# Shaping a nanobody against a HicB-like antitoxin

The starting design is a 112-residue nanobody set against the strands and neighbouring helices of its target, a HicB-like antitoxin domain-containing protein from Terriglobia.

Target sequence: MEHYQALFEPDRKAGGYVVTFPDFGYGVTQGETDEEAMDMAQDLLMLTIGDYIREGKQLPAPSRRRRAKFRCVLLPALQSAKVDLYTAFLAAGLKKAEFARRIGIPKTHIERLFSLRHHSRLDQIEAALRVLGKRLHVEVRPAA

Starting design: EVQLVESGGGLVQAGGSLRLSCVASGIEEELSLNAWYRQPPGNERDWVATIYRERTKYADSVKGRFTVSRDNAKNTLYLQMNSLEPEDTATYYCWDLEDQIWGQGTLVTVSS

Predicted structure:
Amino acid sequence: MEHYQALFEPDRKAGGYVVTFPDFGYGVTQGETDEEAMDMAQDLLMLTIGDYIREGKQLPAPSRRRRAKFRCVLLPALQSAKVDLYTAFLAAGLKKAEFARRIGIPKTHIERLFSLRHHSRLDQIEAALRVLGKRLHVEVRPAA
Amino acid sequence: EVQLVESGGGLVQAGGSLRLSCVASGIEEELSLNAWYRQPPGNERDWVATIYRERTKYADSVKGRFTVSRDNAKNTLYLQMNSLEPEDTATYYCWDLEDQIWGQGTLVTVSS
Repeated sequence: MEHYQALFEPDRKAGGYVVTFPDFGYGVTQGETDEEAMDMAQDLLMLTIGDYIREGKQLPAPSRRRRAKFRCVLLPALQSAKVDLYTAFLAAGLKKAEFARRIGIPKTHIERLFSLRHHSRLDQIEAALRVLGKRLHVEVRPAA
Repeated sequence: EVQLVESGGGLVQAGGSLRLSCVASGIEEELSLNAWYRQPPGNERDWVATIYRERTKYADSVKGRFTVSRDNAKNTLYLQMNSLEPEDTATYYCWDLEDQIWGQGTLVTVSS
């Protein structure tokens, strides 16, 4: 999954941060510490992407920014894989019913694969990606 | 299903005050984080203020003039707007983080 950057705008009077995602154009959250603001940013990103997925919309392209106020916000690995599956599905131009038939699952189970709240099995995500001619690569990196 | 309904907009002279309300219905849990946005005529929506629990944050353009508050018993979000300026003219929207929903908006017009 390509990473989105959030703007962490300090509140110089009250402390803490106001957090937005410039690539989405809406949505706001806040936190009183760096840790809380990052946790709230991840939640905002997940909810915003989830809304795009429910509407069948193409996600905006992530911009690349180098200023210190912009920080990468990572989704958990399972949700990242689901977002990548959704993006690959949209690029394939298939209807959900046809995609479900090619995977060998009921149409209603497609919604679970795309739902960031549903805890799908990794092998189900891999099987769906194979139908789209894709495979997962997994990397482990040092924690921030 | 969660709905947000704004009210309290209207015409006011510069220097005046208005209080906007946003009533949430269909809530299964208490409101978590809410925001006010405004959309000036012919422009994009701009963030105005957020409230999370009792912690509030404001855009620089409204600091010291606007106050956001919330009555959890009534599931109602408020925006007290004082020292209004013509540049505050906009449609004001409330927004809920958890459900990713907007109200329909209430128009505020500040005349010089």

Numbering runs sequentially along each chain, without an antibody scheme. All structures and binding outcomes here are computed, and none is measured in an experiment.

The binder's Tyr37, Trp47, Thr50 and Trp95 gather around target Val28. In CDR2, Arg55 and Lys57 face the target's acidic Asp11, Glu32 and Glu36, while in CDR3, Leu97 and Gln100 rest against its helical surface around Leu47. Each variant is made from the best design so far, called the baseline, and compared with it.

## 1. Position 29

According to the prediction, changing the binder's glutamate 29 to isoleucine makes binding far worse. This CDR1 glutamate has no lasting contact with the target, so the contacts do not explain why the variant cannot be placed reliably. The starting design remains the baseline.

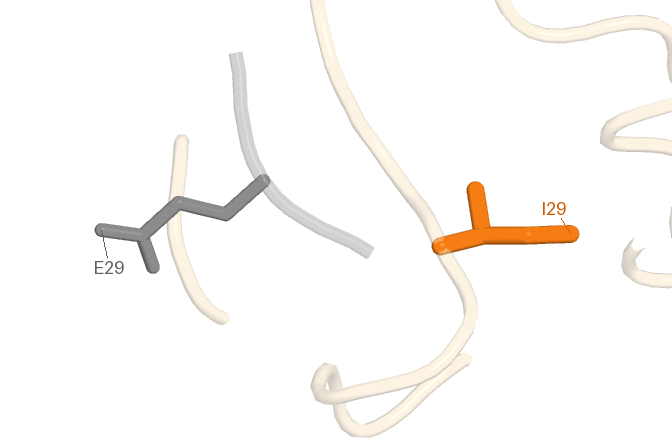
Glutamate 29 to isoleucine is overlaid on the earlier pose, with the old side chain gray, the new one orange and no target residue (blue in later views) near enough to draw. Only one of the repeated predictions is pictured each time, with dashes for its possible hydrogen bonds; the text follows the consensus of the predictions, so the two can differ.

## 2. Position 50

Next to the baseline, the threonine 50 to glutamine variant is predicted to bind much less well. In CDR2, Thr50 lies against target Val28 and hydrogen-bonds to target Gln30. Glutamine can also hydrogen-bond, but its longer polar side chain may fit poorly beside the valine. No dependable pose emerges, and threonine stays.

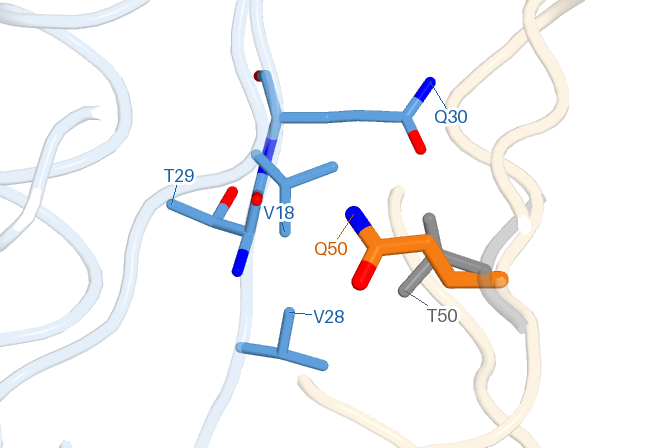
Threonine 50 to glutamine is overlaid on the earlier pose near target Val18, Val28, Thr29 and Gln30.

## 3. Position 52

The model says tyrosine 52 to lysine greatly weakens the interface. The CDR2 ring rests on target Gln30 and Met40, offering a broad face that a thin, charged lysine probably cannot replace. The variant's placement is uncertain, and it is dropped.

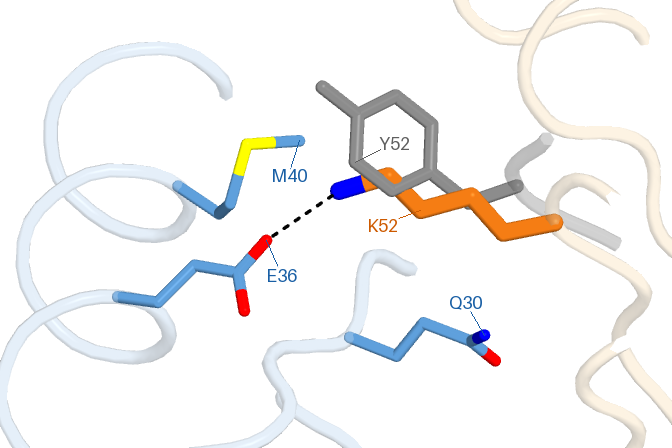
Tyrosine 52 to lysine is shown with target Gln30, Glu36 and Met40.

## 4. Position 97

The prediction has the leucine 97 to isoleucine variant binding far worse than the baseline. Leu97 in CDR3 meets target Leu44 and Leu47, whereas the variant finds no clear binding position. Both side chains are equally large and nonpolar, so isoleucine's branch near the backbone may be the difficulty. The baseline is unchanged.

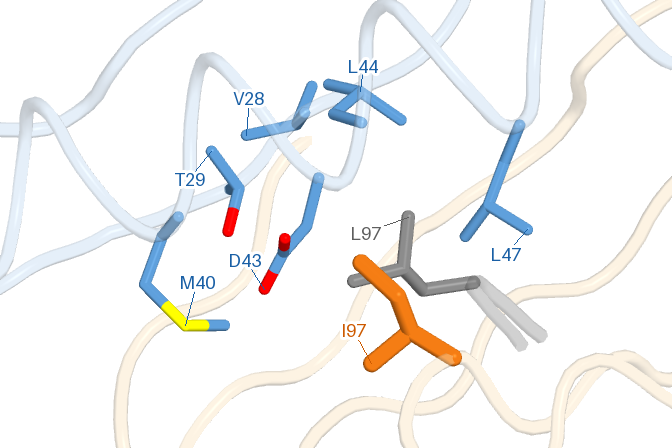
Leucine 97 to isoleucine is shown with target Met40, Asp43, Leu44 and Leu47.

## 5. Position 100

Against the baseline, glutamine 100 to arginine gives much poorer predicted binding. Gln100 in CDR3 lies against target Leu47 and Asp51. Arginine keeps the leucine contact and forms a salt bridge with Asp51, but comes close to target Arg54 and Arg117. Elsewhere, binder Thr50 loses its hydrogen bond to Gln30, Leu97 its contact with Leu47, and Glu98 its salt bridge with Arg117. Repulsion plausibly outweighs the new charge pair, and glutamine is retained.

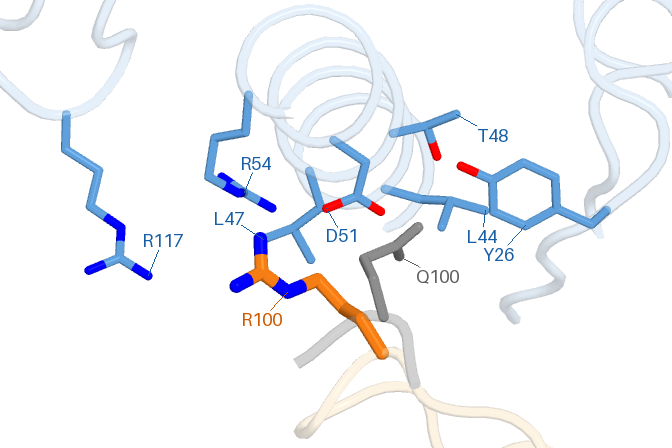
Glutamine 100 to arginine is shown with target Leu47, Asp51, Arg54 and Arg117.

## 6. Positions 53, 57 and 97

Together, arginine 53 to lysine, lysine 57 to arginine and leucine 97 to serine sharply weaken the modelled interface. In the baseline, Arg53 has no stable target contact, Lys57 pairs with target Asp11 and Glu32, and Leu97 meets the helical leucines. The variant has no trustworthy pose, and the loss cannot be assigned to one substitution. None is carried forward.

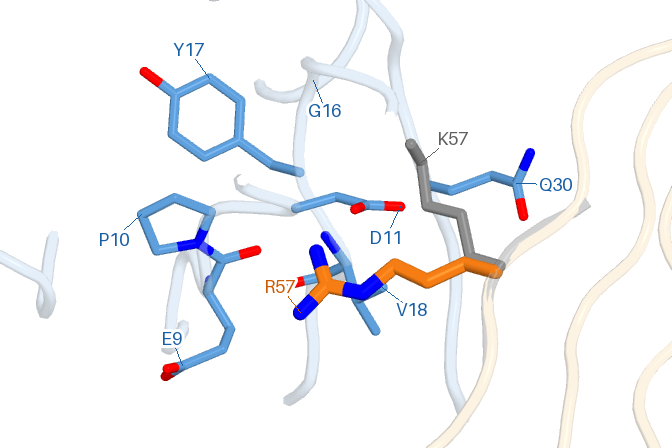
Lysine 57 to arginine is overlaid on the earlier pose near target Asp11, Tyr17, Val18 and Gln30.

## 7. Positions 29, 50 and 57

According to the prediction, combining glutamate 29 to isoleucine, threonine 50 to isoleucine and lysine 57 to arginine gives far better binding. This variant becomes the baseline.

Ile29 makes no lasting target contact. Ile50 gives up the hydrogen bond to target Gln30 but covers Val18 as well as Val28, a good nonpolar match. Arg57 loses lysine's contacts with target Glu32 and Tyr17, keeps the Asp11 salt bridge and Gly15 backbone hydrogen bond, and adds hydrogen bonds to Gln30 and the Gly31 backbone. Its branched tip can reach several partners at once. Meanwhile, binder Tyr52 leaves Gln30, and Glu98 loses its pairing with Arg117.

No substitution can take sole credit. Ile29 alone and Arg57 in another combination were unfavorable, so context seems to matter.

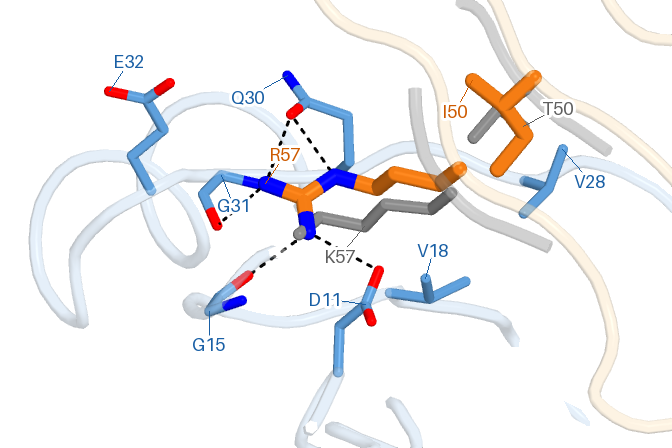
Lysine 57 to arginine and threonine 50 to isoleucine are shown with target Asp11, Gly15, Val18, Val28, Gln30 and Gly31.

## 8. Position 97

Next to the new baseline, the leucine 97 to serine variant is expected to bind better. Leucine here lies against target Leu44, while serine only grazes Leu47. Reduced contact does not itself explain a gain, though a small side chain may let CDR3 settle more easily, which would also fit isoleucine's earlier result. Ser97 joins the baseline.

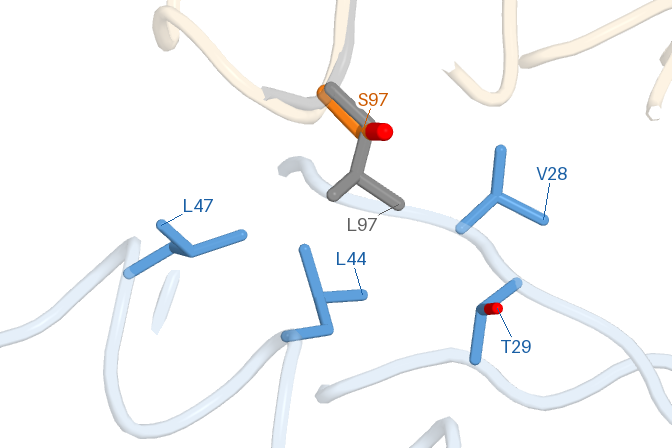
Leucine 97 to serine is shown with target Val28, Thr29, Leu44 and Leu47.

## 9. Position 35

The model says alanine 35 to arginine severely weakens the interface. This CDR1 alanine just brushes target Val28, and a long, charged replacement probably crowds that nonpolar spot. The variant cannot be positioned with confidence, so alanine stays.

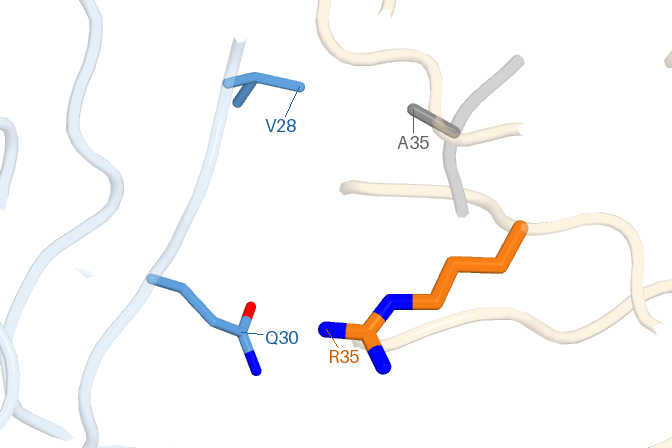
Alanine 35 to arginine is shown with target Val28 and Gln30.

## 10. Position 95

In the prediction, the tryptophan 95 to asparagine variant binds far worse than the baseline. The large CDR3 ring spans target Gly27, Val28 and Leu44. Small, polar asparagine is unlikely to cover that surface, and no reliable pose is found. Tryptophan is kept.

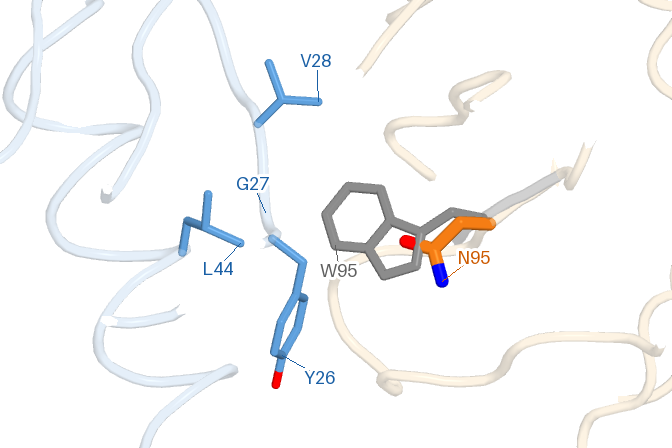
Tryptophan 95 to asparagine is overlaid on the earlier pose near target Tyr26, Gly27, Val28 and Leu44.

## 11. Position 33

Compared with the baseline, leucine 33 to methionine gives worse predicted binding. Leu33 in CDR1 sits against target Thr29, and methionine keeps that contact while also reaching Gln30. The added contact brings no net benefit, perhaps because the more flexible side chain fits less snugly. Leucine remains.

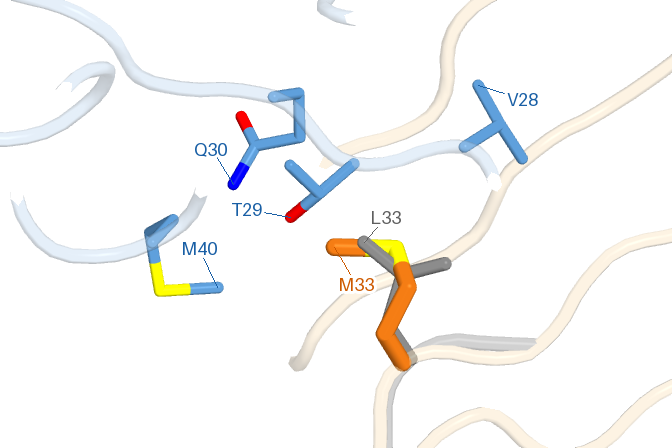
Leucine 33 to methionine is shown with target Val28, Thr29, Gln30 and Met40.

## 12. Positions 50, 55 and 57

The model finds that isoleucine 50 to arginine, arginine 55 to tyrosine and arginine 57 to tyrosine together greatly weaken the interface. The set puts a charge where Ile50 meets the target's valines, and removes the charges that pair position 55 with target Glu32 and Glu36 and position 57 with Asp11. Any of these could contribute to the unresolved pose. The baseline stands.

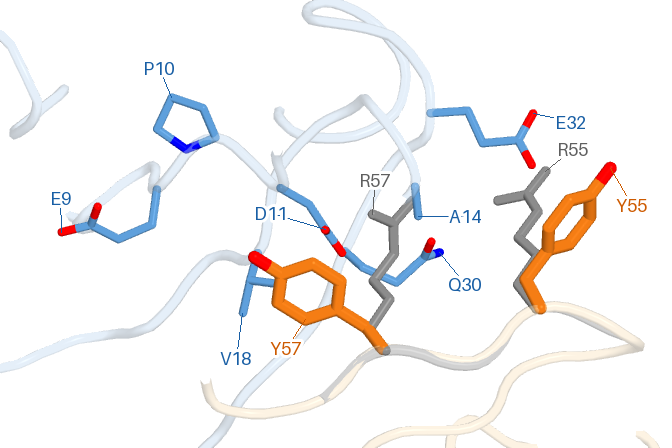
Arginine 57 to tyrosine and arginine 55 to tyrosine are overlaid on the earlier pose near target Asp11, Val18, Gln30 and Glu32.

## 13. Positions 52, 95 and 98

With tyrosine 52 to glutamine, tryptophan 95 to glutamate and glutamate 98 to tyrosine, binding is predicted to be far worse. Position 52 trades contact with target Met40 for a hydrogen bond to Gln30. Glu95 only skims target Tyr26 and Val28, where tryptophan gave broad cover. Tyr98 grazes target Leu47 and lacks the Arg117 salt bridge, which is present again in the current baseline. Binder Gln100 also loses touch with target Asp51. Lost aromatic surface is a plausible cause, though the effects are not separated, and the set is discarded.

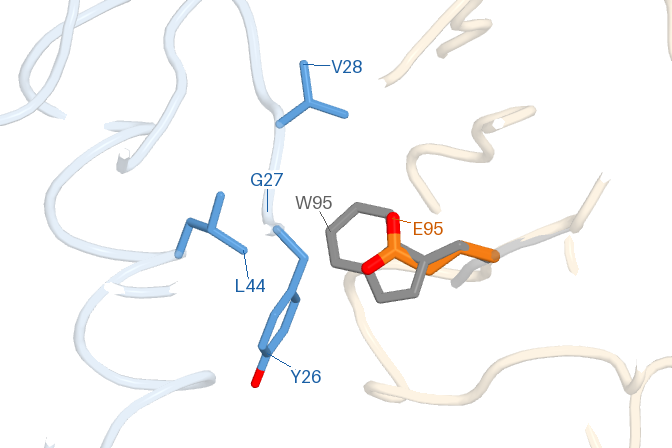
Tryptophan 95 to glutamate is shown with target Tyr26, Gly27, Val28 and Leu44.

## 14. Positions 33, 57 and 95

Next to the baseline, the variant with leucine 33 to alanine, arginine 57 to lysine and tryptophan 95 to leucine is computed to bind much more weakly. Smaller side chains now stand at the positions that met target Thr29 and Val28, and lysine offers fewer hydrogen-bond donors than arginine. The pose is too uncertain to show which change matters, and none is kept.

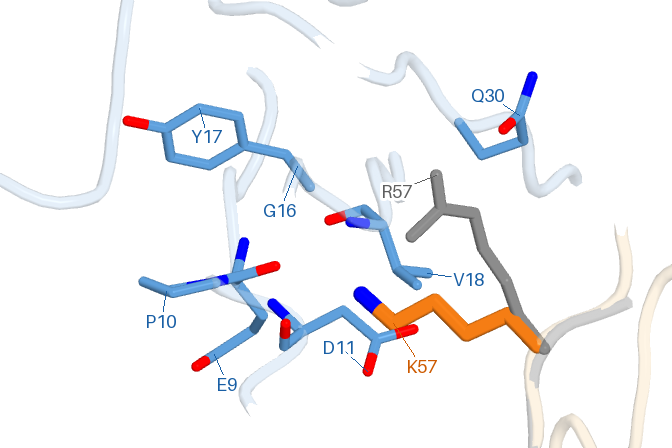
Arginine 57 to lysine is overlaid on the earlier pose near target Asp11, Tyr17, Val18 and Gln30.

## 15. Position 98

The model says glutamate 98 to arginine strengthens the interface. This CDR3 position gives up its salt bridge with target Arg117, and the new side chain only lightly touches Leu47. The contacts do not account for the gain, but the salt bridge appears dispensable. Arg98 is carried forward.

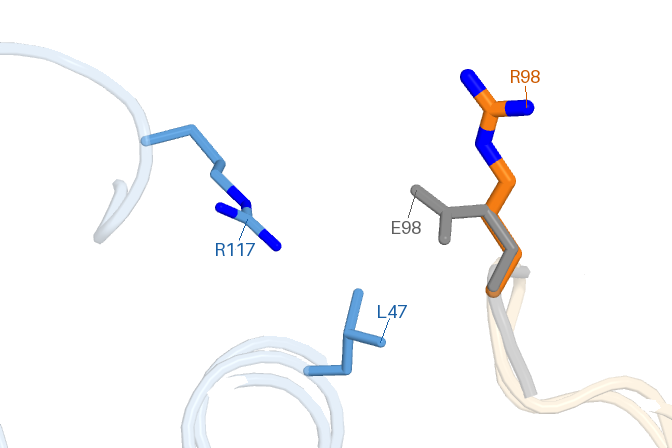
Glutamate 98 to arginine is shown with target Leu47 and Arg117.

## What this target wants from a binder

The best design carries Ile29, Ile50, Arg57, Ser97 and Arg98. It has a confidently modelled interface and is predicted to bind far better than the start.

Final design: EVQLVESGGGLVQAGGSLRLSCVASGIEIELSLNAWYRQPPGNERDWVAIIYRERTRYADSVKGRFTVSRDNAKNTLYLQMNSLEPEDTATYYCWDSRDQIWGQGTLVTVSS

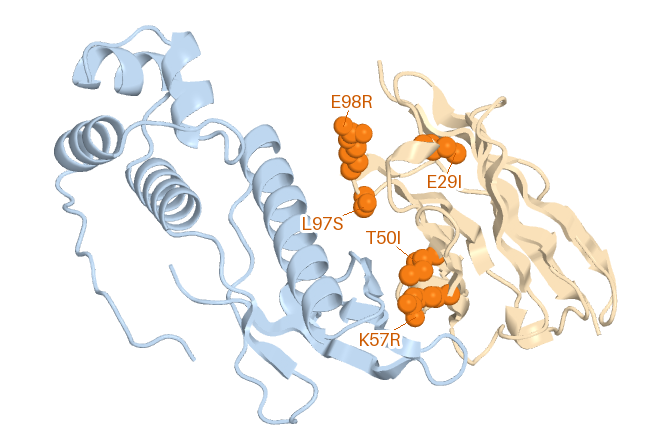
The final complex shows the target in pale blue and the binder in pale orange, with side chains that differ from the start as orange spheres.

The predictions favor nonpolar and aromatic cover around target Val28, supplied by binder Ile50 and Trp95 with the untested framework residues Tyr37 and Trp47. Nearby, they prefer a small residue at binder position 35, leucine at 33 against target Thr29, and tyrosine at 52 against target Met40.

Positive side chains appear to suit the target's acidic patch: binder Arg55 pairs with Glu32 and Glu36, and Arg57 and Lys63 with Asp11. At the target's helical surface, the predictions favor a neutral glutamine at binder position 100, which meets Leu47 and Asp51 and hydrogen-bonds to Thr48. Serine at 97 and arginine at 98 are preferred despite making little contact.

The predictions discourage long polar or charged side chains beside target Val28, loss of the binder's rings at 52 and 95, and a positive charge at 100, where target Arg54 and Arg117 lie close.